# Reshaping a minibinder against a Nocardioides YbaB/EbfC protein

The target, a YbaB/EbfC DNA-binding family protein from Nocardioides: MTMSRLEAVLATIDAQADTALTKLDQAQQFATRSEHLAVEGASADEVAKVTVDGTGQVQSITIDDDVRHLSGAQVAGSVMEALRQAQRRLSYHVEQLGTEIYGPGSPSVQAFSQAYRDRYGYEEDEDR

The starting design, a 93-residue minibinder: MEALINLVEEFRKVLRAARKAIEEGDEEDEEEIVEFLRKAYPKFRGELREIAEASEESDEDEEDEPLSRRLARREALMAVMEFVREVQAQLNQ

Structure prediction before any mutation:
Amino acid sequence: MTMSRLEAVLATIDAQADTALTKLDQAQQFATRSEHLAVEGASADEVAKVTVDGTGQVQSITIDDDVRHLSGAQVAGSVMEALRQAQRRLSYHVEQLGTEIYGPGSPSVQAFSQAYRDRYGYEEDEDR
Amino acid sequence: MEALINLVEEFRKVLRAARKAIEEGDEEDEEEIVEFLRKAYPKFRGELREIAEASEESDEDEEDEPLSRRLARREALMAVMEFVREVQAQLNQ
Repeated sequence: MTMSRLEAVLATIDAQADTALTKLDQAQQFATRSEHLAVEGASADEVAKVTVDGTGQVQSITIDDDVRHLSGAQVAGSVMEALRQAQRRLSYHVEQLGTEIYGPGSPSVQAFSQAYRDRYGYEEDEDR
Repeated sequence: MEALINLVEEFRKVLRAARKAIEEGDEEDEEEIVEFLRKAYPKFRGELREIAEASEESDEDEEDEPLSRRLARREALMAVMEFVREVQAQLNQ
């Protein structure tokens, strides 16, 4: 192998290392920024609001003070409804985040979005 | 994830040292440069294998790990495996 050809090979490999590092950085950004997502859902009666993080774990629960006339079962049902909506909206927020990091049309975003939709469902953000 | 970044960066240092030697004329023989890389590459592959084996889930329940981290780790491993394939192809030429 000539020294000129060797330099071309090493330059190619170095460029490919840059590509790999970029993809690693994108994956790290996705994981890190997903952790800091905070997504709210609410029950239809607006008795309960639940916020989940990027892992789908509950960060907070807020219950309206006007529940004195509801049973514990009714309040629990409202909390679960709010949680399910927060989780569906999480899938939307993850898709938006992935698009920001990887760009629109990315196969990685499509895979991430499908995985979240399969697990949590899907709902775009909308005002009620 | 940090381990994979460090691994690629360490191998990149080896590549850049070889390119610098060529540019400065410190290496007189292309065979010596190629042999240096052939010694470094198996170490890189071995360390990648160790990281891939360590990243196997110790719990079989995927719900124990956040989905975002599992997906990101999968993307990271795929990126490094693609890089390894490209290096192998270039060195076999």

The site is mostly helical. One long stretch of the target presents nonpolar L6, L10, I13, L21 and L24, small A17, A20 and A27, and acidic E7, D14 and D18. Target F112, A115 and Y116 form another patch. The binder meets these surfaces with three helices.

All structures and binding effects here are computed, not measured. Each mutant is compared with the reference, the best design so far. Changed residues always belong to the binder, and the partners named for them belong to the target.

## Along the three helices

The first mutant changes I to A at position 5 in helix 1, L to I at 37 in helix 2, and L to I at 71 in helix 3. The old residues touch target L24, L10 and the F112/A115/Y116 patch, respectively. Against the target, this form is predicted to perform on a par with the reference. A5 only grazes the surface, I37 keeps L10, and I71 trades A115 for F30. Similar nonpolar side chains seem interchangeable at 37 and 71.

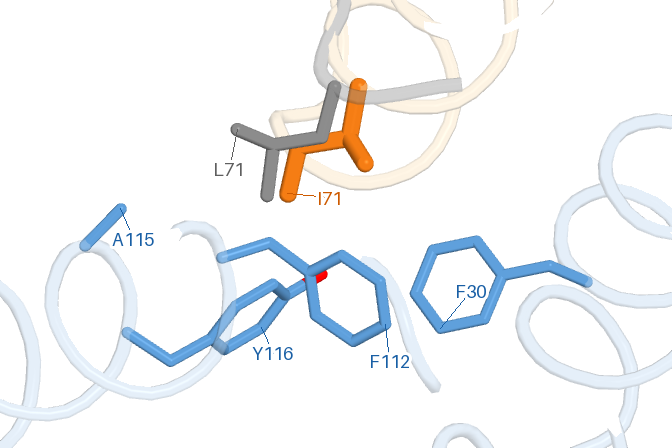
L to I at position 71 beside target F30, F112, A115 and Y116, with the old side chain gray, the new one orange and the target's residues blue. The close-ups each come from a single predicted structure, whose polar contacts are dashed; a bond that most other predictions lack is treated as absent in the text.

Next come R to L at position 16, V to P at 80 and E to R at 86. R16 forms a salt bridge with target D14, V80 rests on L24, and E86 on Q16. Our model suggests that these changes severely hinder recognition, and it finds no reliable binding arrangement. Leucine cannot pair with a charge, and proline probably disrupts helix 3.

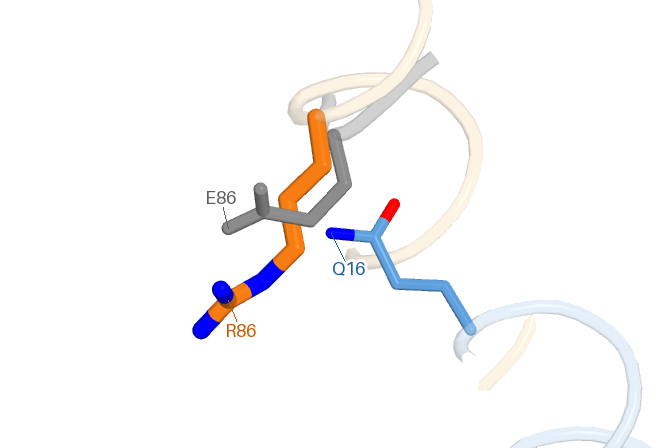
E to R at position 86, near target Q16.

Another mutant has R to N at position 12, P to L at loop position 66 and E to S at 86. R12 bridges target D14 and D18 and lies against A17 and L21, while P66 touches T55 and E86 touches Q16. The set is a large predicted loss for binding. L66 adds E35 and S86 keeps Q16, but short, neutral N12 hardly reaches the target, and binder R16 also loses its bridge. The missing charge pairs are the likeliest cause.

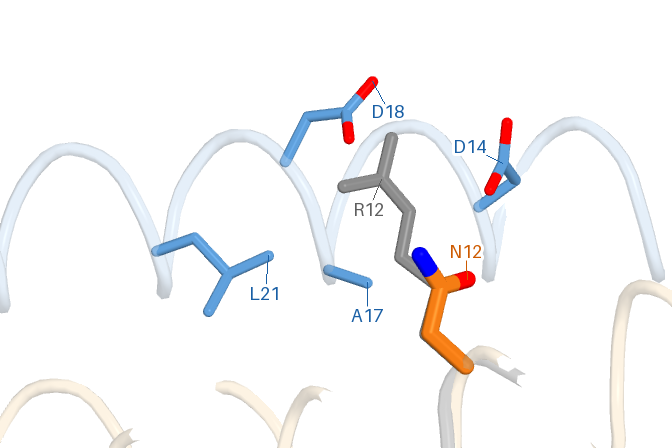
R to N at position 12, with target D14, A17, D18 and L21.

Now take L to Y at position 15, R to K at 19 and A to W at 72. L15 touches target I13, R19 bridges E7 and D14 while contacting L10 and A11, and A72 faces A27. This variant is modelled to perform far worse than the reference. Y15 adds L10 and W72 adds A31, whereas K19 retains only a faint touch on L10. Lost contacts at 19 or crowding by the new rings could be responsible.

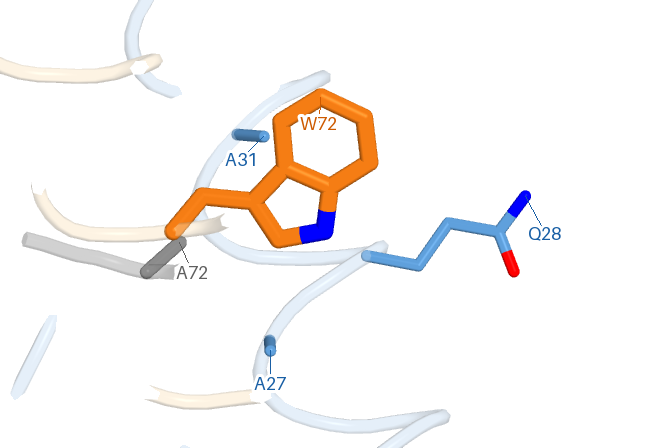
A to W at position 72, with target A27, Q28 and A31.

## The target's N-terminus and helical face

I to V at position 5 accompanies E to L at both 27 and 30. I5 contacts target L24, loop residue E27 brushes M3, and E30 hydrogen-bonds to the backbone of M1, T2 and M3. This form is predicted to perform worse than the reference. V5 keeps L24, both leucines meet M3, and L30 also reaches L6. That packing may not repay the lost hydrogen bonds and the R16 salt bridge, which also disappears.

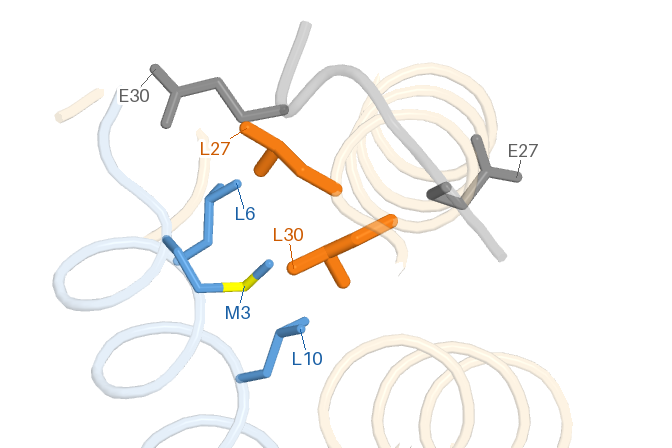
E to L at positions 30 and 27 near target M3, L6 and L10, with the old binder laid onto the new pose.

In helix 3, consider L to M at position 71, A to L at 79 and F to V at 83. L71 occupies the target's aromatic patch, A79 touches K23, and F83 spans I13, Q16, A17 and A20. Our model suggests that the trio greatly hinders recognition. M71 shifts from Y116 toward A111, L79 keeps K23, and V83 scarcely reaches Q16 and A20. Removing the ring probably leaves a broad nonpolar surface uncovered.

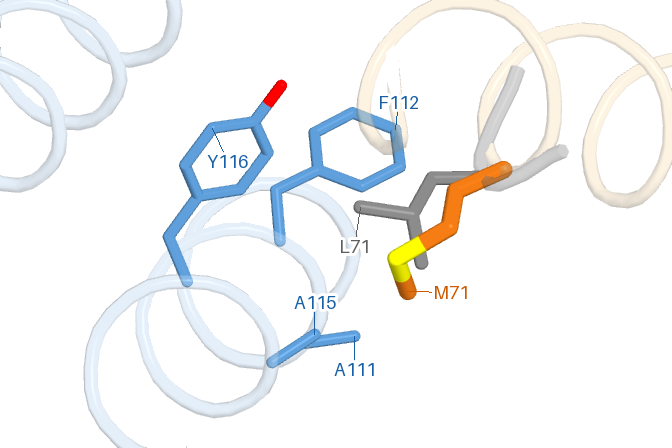
L to M at position 71, with target A111, F112, A115 and Y116.

Three charged residues change next: R to L at position 19, E to A at 75 and E to Q at 86. R19 bridges target E7 and D14, E75 hydrogen-bonds to S108 and touches F112, and E86 lies against Q16. Together they are a predicted gain for binding, and this mutant becomes the reference. L19 packs against E7 and L10, A75 keeps F112, and Q86 keeps Q16. Burying less charge beside L10 and F112 may outweigh the polar bonds given up, though no single change can be credited.

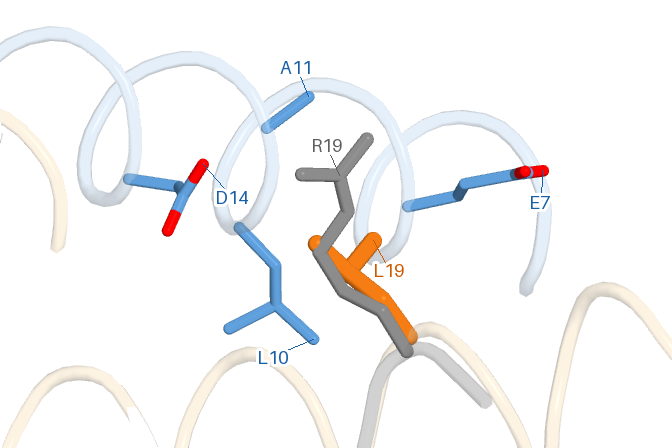
R to L at position 19, with target E7, L10, A11 and D14.

## Around target I13 and the acidic pair

On this new background come Q to N at position 86, V to T at 87 and Q to E at the terminal position 93. The old residues meet target Q16, I13 and, faintly, R5. The variant is expected to perform worse than the reference. E93 gains a salt bridge with R5, but N86 nearly loses Q16, and T87 puts a hydroxyl against I13. An exposed charge pair may be poor compensation for weaker nonpolar packing.

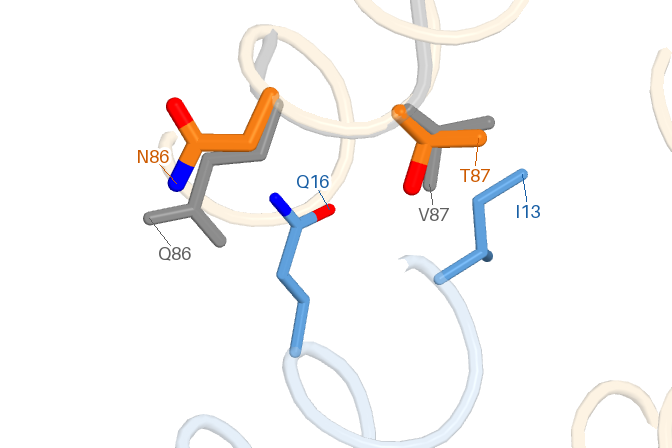
V to T at position 87 and Q to N at 86, beside target I13 and Q16.

The next mutant carries R to K at position 12, S to G at 68 and Q to N at 90. R12 bridges target D14 and D18, S68 skims F30, A31, S34 and Y116, and Q90 touches T12 and I13. This form is computed to perform about as well as the reference, which stays. K12 keeps both bridges, the G68 backbone hydrogen-bonds to Y116, and N90 trades T12 for a hydrogen bond to Q16. Either long, positive side chain seems to suit the acidic pair.

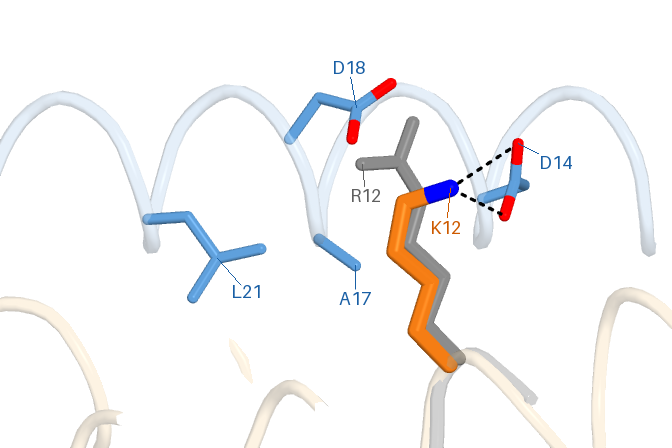
R to K at position 12, with target D14, A17, D18 and L21.

## The aromatic patch and the alanines nearby

Here the changes are E to Y at position 30, L to K at 71 and V to I at 80. E30 hydrogen-bonds to the backbone of target T2, L71 covers F112, A115 and Y116, and V80 meets L24. Our model suggests that recognition suffers badly, with no dependable pose emerging. Lysine's charge in a nonpolar patch is a plausible cause, as is replacing the glutamate at 30.

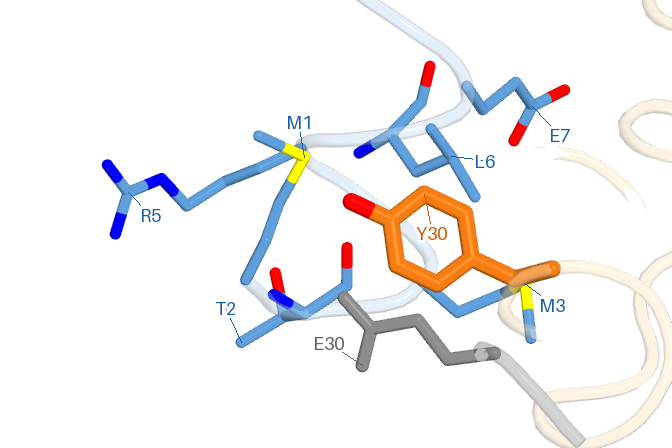
E to Y at position 30 near target M1, T2, M3 and L6, with the variant laid onto the earlier design's pose.

A to I at position 72 joins Q to H at 86 and Q to E at 93. A72 sits against target A27 and A31, Q86 against Q16, and Q93 grazes R5. The combination is a large predicted loss for binding. I72 adds F30, H86 keeps Q16, and E93 finds no lasting partner this time. Binder R69 loses its bridge to target E35 and binder A75 leaves target F112, suggesting that isoleucine wedges the helices apart.

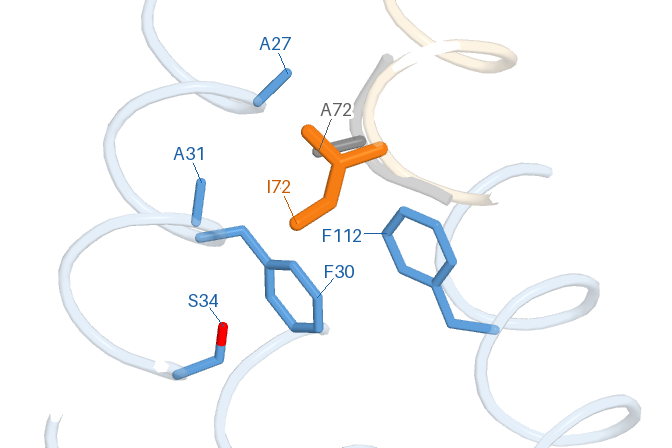
A to I at position 72, with target A27, F30, A31, S34 and F112.

Another mutant combines E to D at position 9, L to A at 15 and A to F at 72. The old residues touch target L21, I13 and the A27/A31 pair. This variant is predicted to perform far worse than the reference. D9 almost loses L21, A15 still meets I13, and F72 adds Q28. As with tryptophan and isoleucine, bulk at 72 adds a contact yet may prevent a close fit, although the two shortened residues could also contribute.

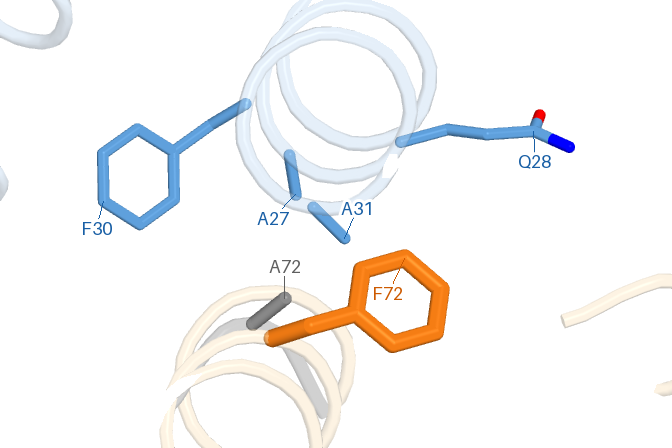
A to F at position 72, with target A27, Q28, F30 and A31.

## Charged and nonpolar contacts across the site

Now R to Y at position 12 comes with E to Q at 23 and E to V at 30. R12 pairs with target D14 and D18, E23 lies near the like-charged E7, and E30 bonds to the T2 backbone. This form is modelled to perform much worse than the reference. Q23 removes the repulsion, but Y12 only packs against D14, A17 and L21, and V30 against M3. Losing the salt bridges and hydrogen bond probably costs more than the relief gains.

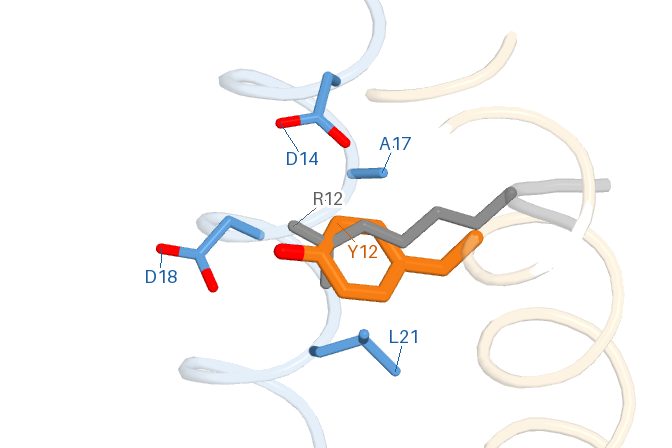
R to Y at position 12, with target D14, A17, D18 and L21.

Helix 3 next takes L to M at position 67, L to G at 71 and F to M at 83. L67 touches target Y116, L71 the whole aromatic patch, and F83 the surface from I13 to A20. Our model suggests that these changes strongly hinder recognition, and it cannot place the binder confidently. Glycine offers no side chain and destabilizes helices, while methionine lacks the ring's flat face, so two packing sites may weaken at once.

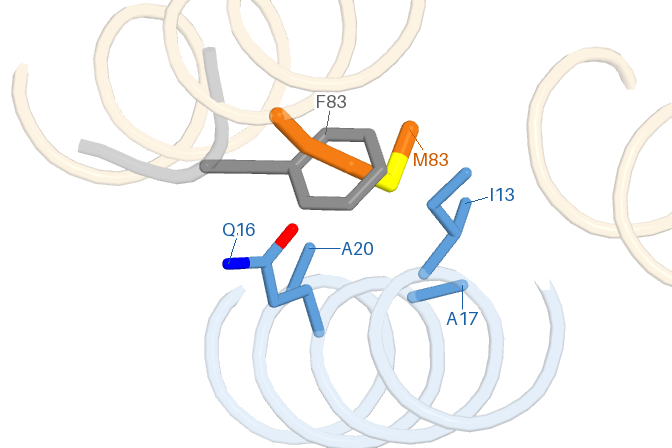
F to M at position 83, with target I13, Q16, A17 and A20.

L to F at position 15, L to R at 71 and A to F at 79 replace residues that contact target I13, the aromatic patch and K23. The set is a major predicted loss for binding and yields no trustworthy complex. Like lysine, arginine brings charge to a nonpolar site, and the two rings may crowd the interface.

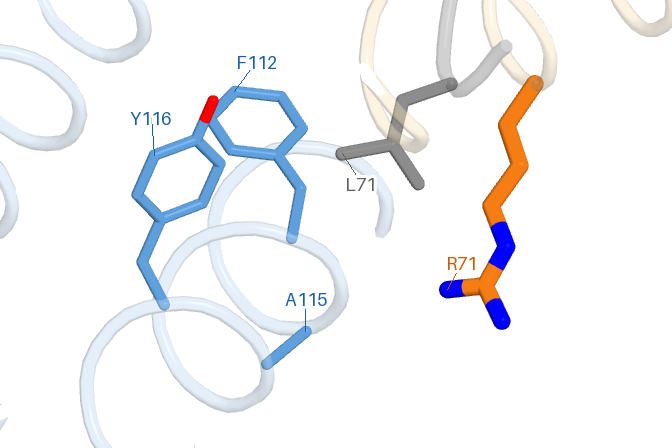
L to R at position 71, with target F112, A115 and Y116.

R to L at position 16 returns, with V to S at 34 and L to G at 91. R16 bridges target D14, while V34 and L91 lightly brush L6 and I13. This variant is expected to perform far worse than the reference, and its pose is unresolved. Both mutants with L16 fare badly, which may reflect the lost bridge, but serine and glycine could also loosen the binder's fold.

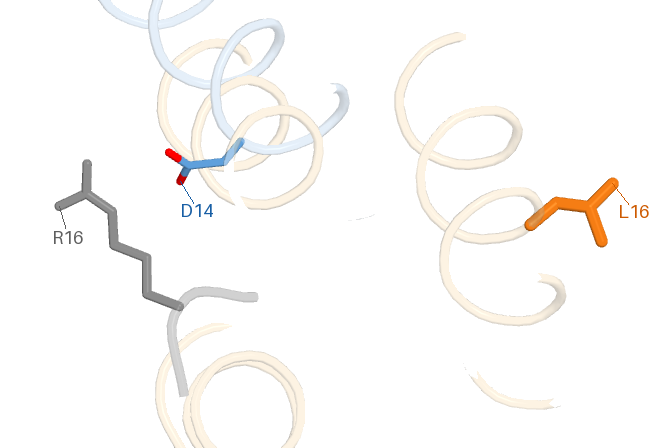
R to L at position 16 near target D14, with the variant laid onto the earlier design's pose.

Consider A to L at position 72, F to R at 83 and Q to D at 90. A72 faces target A27 and A31, F83 covers I13, Q16, A17 and A20, and Q90 touches T12 and I13. This form is predicted to fall far below the reference, with no convincing docked structure. Added bulk at 72 and two charges near I13 are all plausible causes.

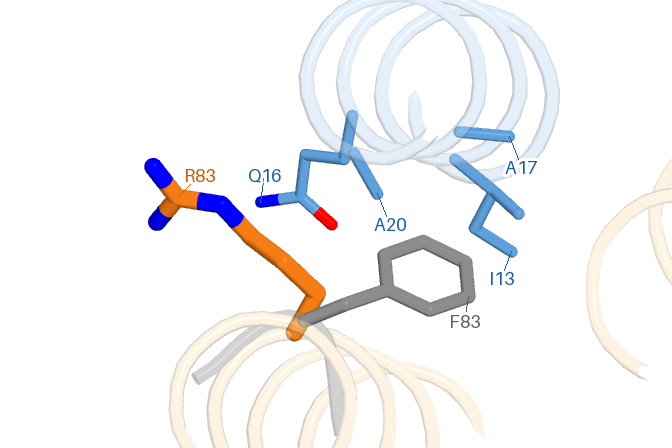
F to R at position 83, with target I13, Q16, A17 and A20.

R to K at position 12 now joins F to Y at 83 and V to I at 87. R12 bridges target D14 and D18, while F83 and V87 both press on I13. Our model suggests that these changes enhance recognition, and all three are kept. K12 retains both bridges and hydrogen-bonds to the D14 backbone. Y83 preserves the ring's packing and adds a hydrogen bond to the I13 backbone, and I87 stays on I13. Since K12 also appears in a neutral mutant, the gain may come from 83 and 87, though neither is tested alone.

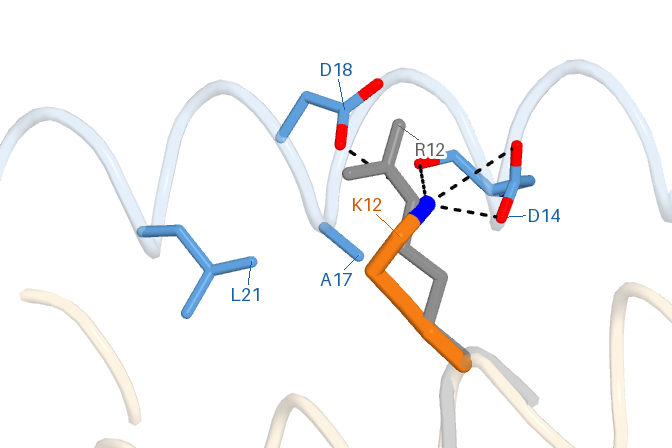
R to K at position 12, with target D14, A17, D18 and L21.

## The resulting design

This last mutant is the best overall, with a confidently modelled interface and better predicted binding than the start. It carries K12, L19, A75, Y83, Q86 and I87.

Its sequence: MEALINLVEEFKKVLRAALKAIEEGDEEDEEEIVEFLRKAYPKFRGELREIAEASEESDEDEEDEPLSRRLARRAALMAVMEYVRQIQAQLNQ

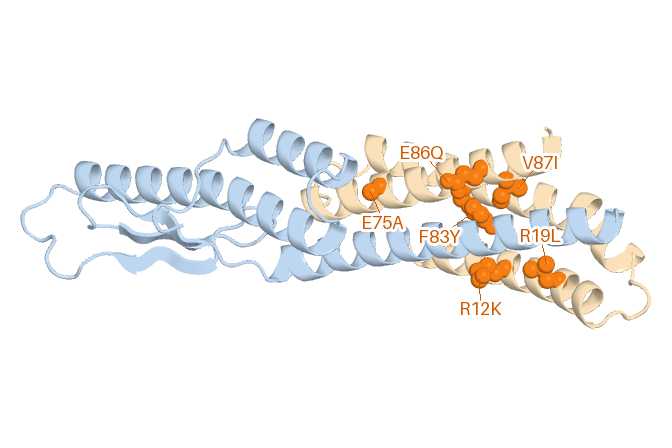
The whole final complex, with the target pale blue, the binder pale orange and the side chains that differ from the start as orange spheres.

## What the target wants

Because every change comes in a group, these preferences are inferences. The predictions favor lysine or arginine at binder position 12, facing target D14 and D18, and an aromatic ring at 83, spanning target I13 to A20, where tyrosine can also bond to the backbone. They favor leucine or isoleucine at 71 against target F112 and Y116, and a small alanine at 72 against target A27 and A31.

Around these anchors, the predictions favor nonpolar residues at 15, 19, 75 and 87, covering target I13, L10 and F112, and glutamine at 86 beside target Q16. Keeping binder R16 and E30 looks prudent, since every mutant replacing them fares worse, although neither is a steady contact in the final model.

The changes to avoid are loss of the charge at 12, loss of the ring at 83, charge or glycine at 71, bulk at 72 and proline within helix 3. An extra contact or salt bridge seems worthwhile only when the surrounding packing survives.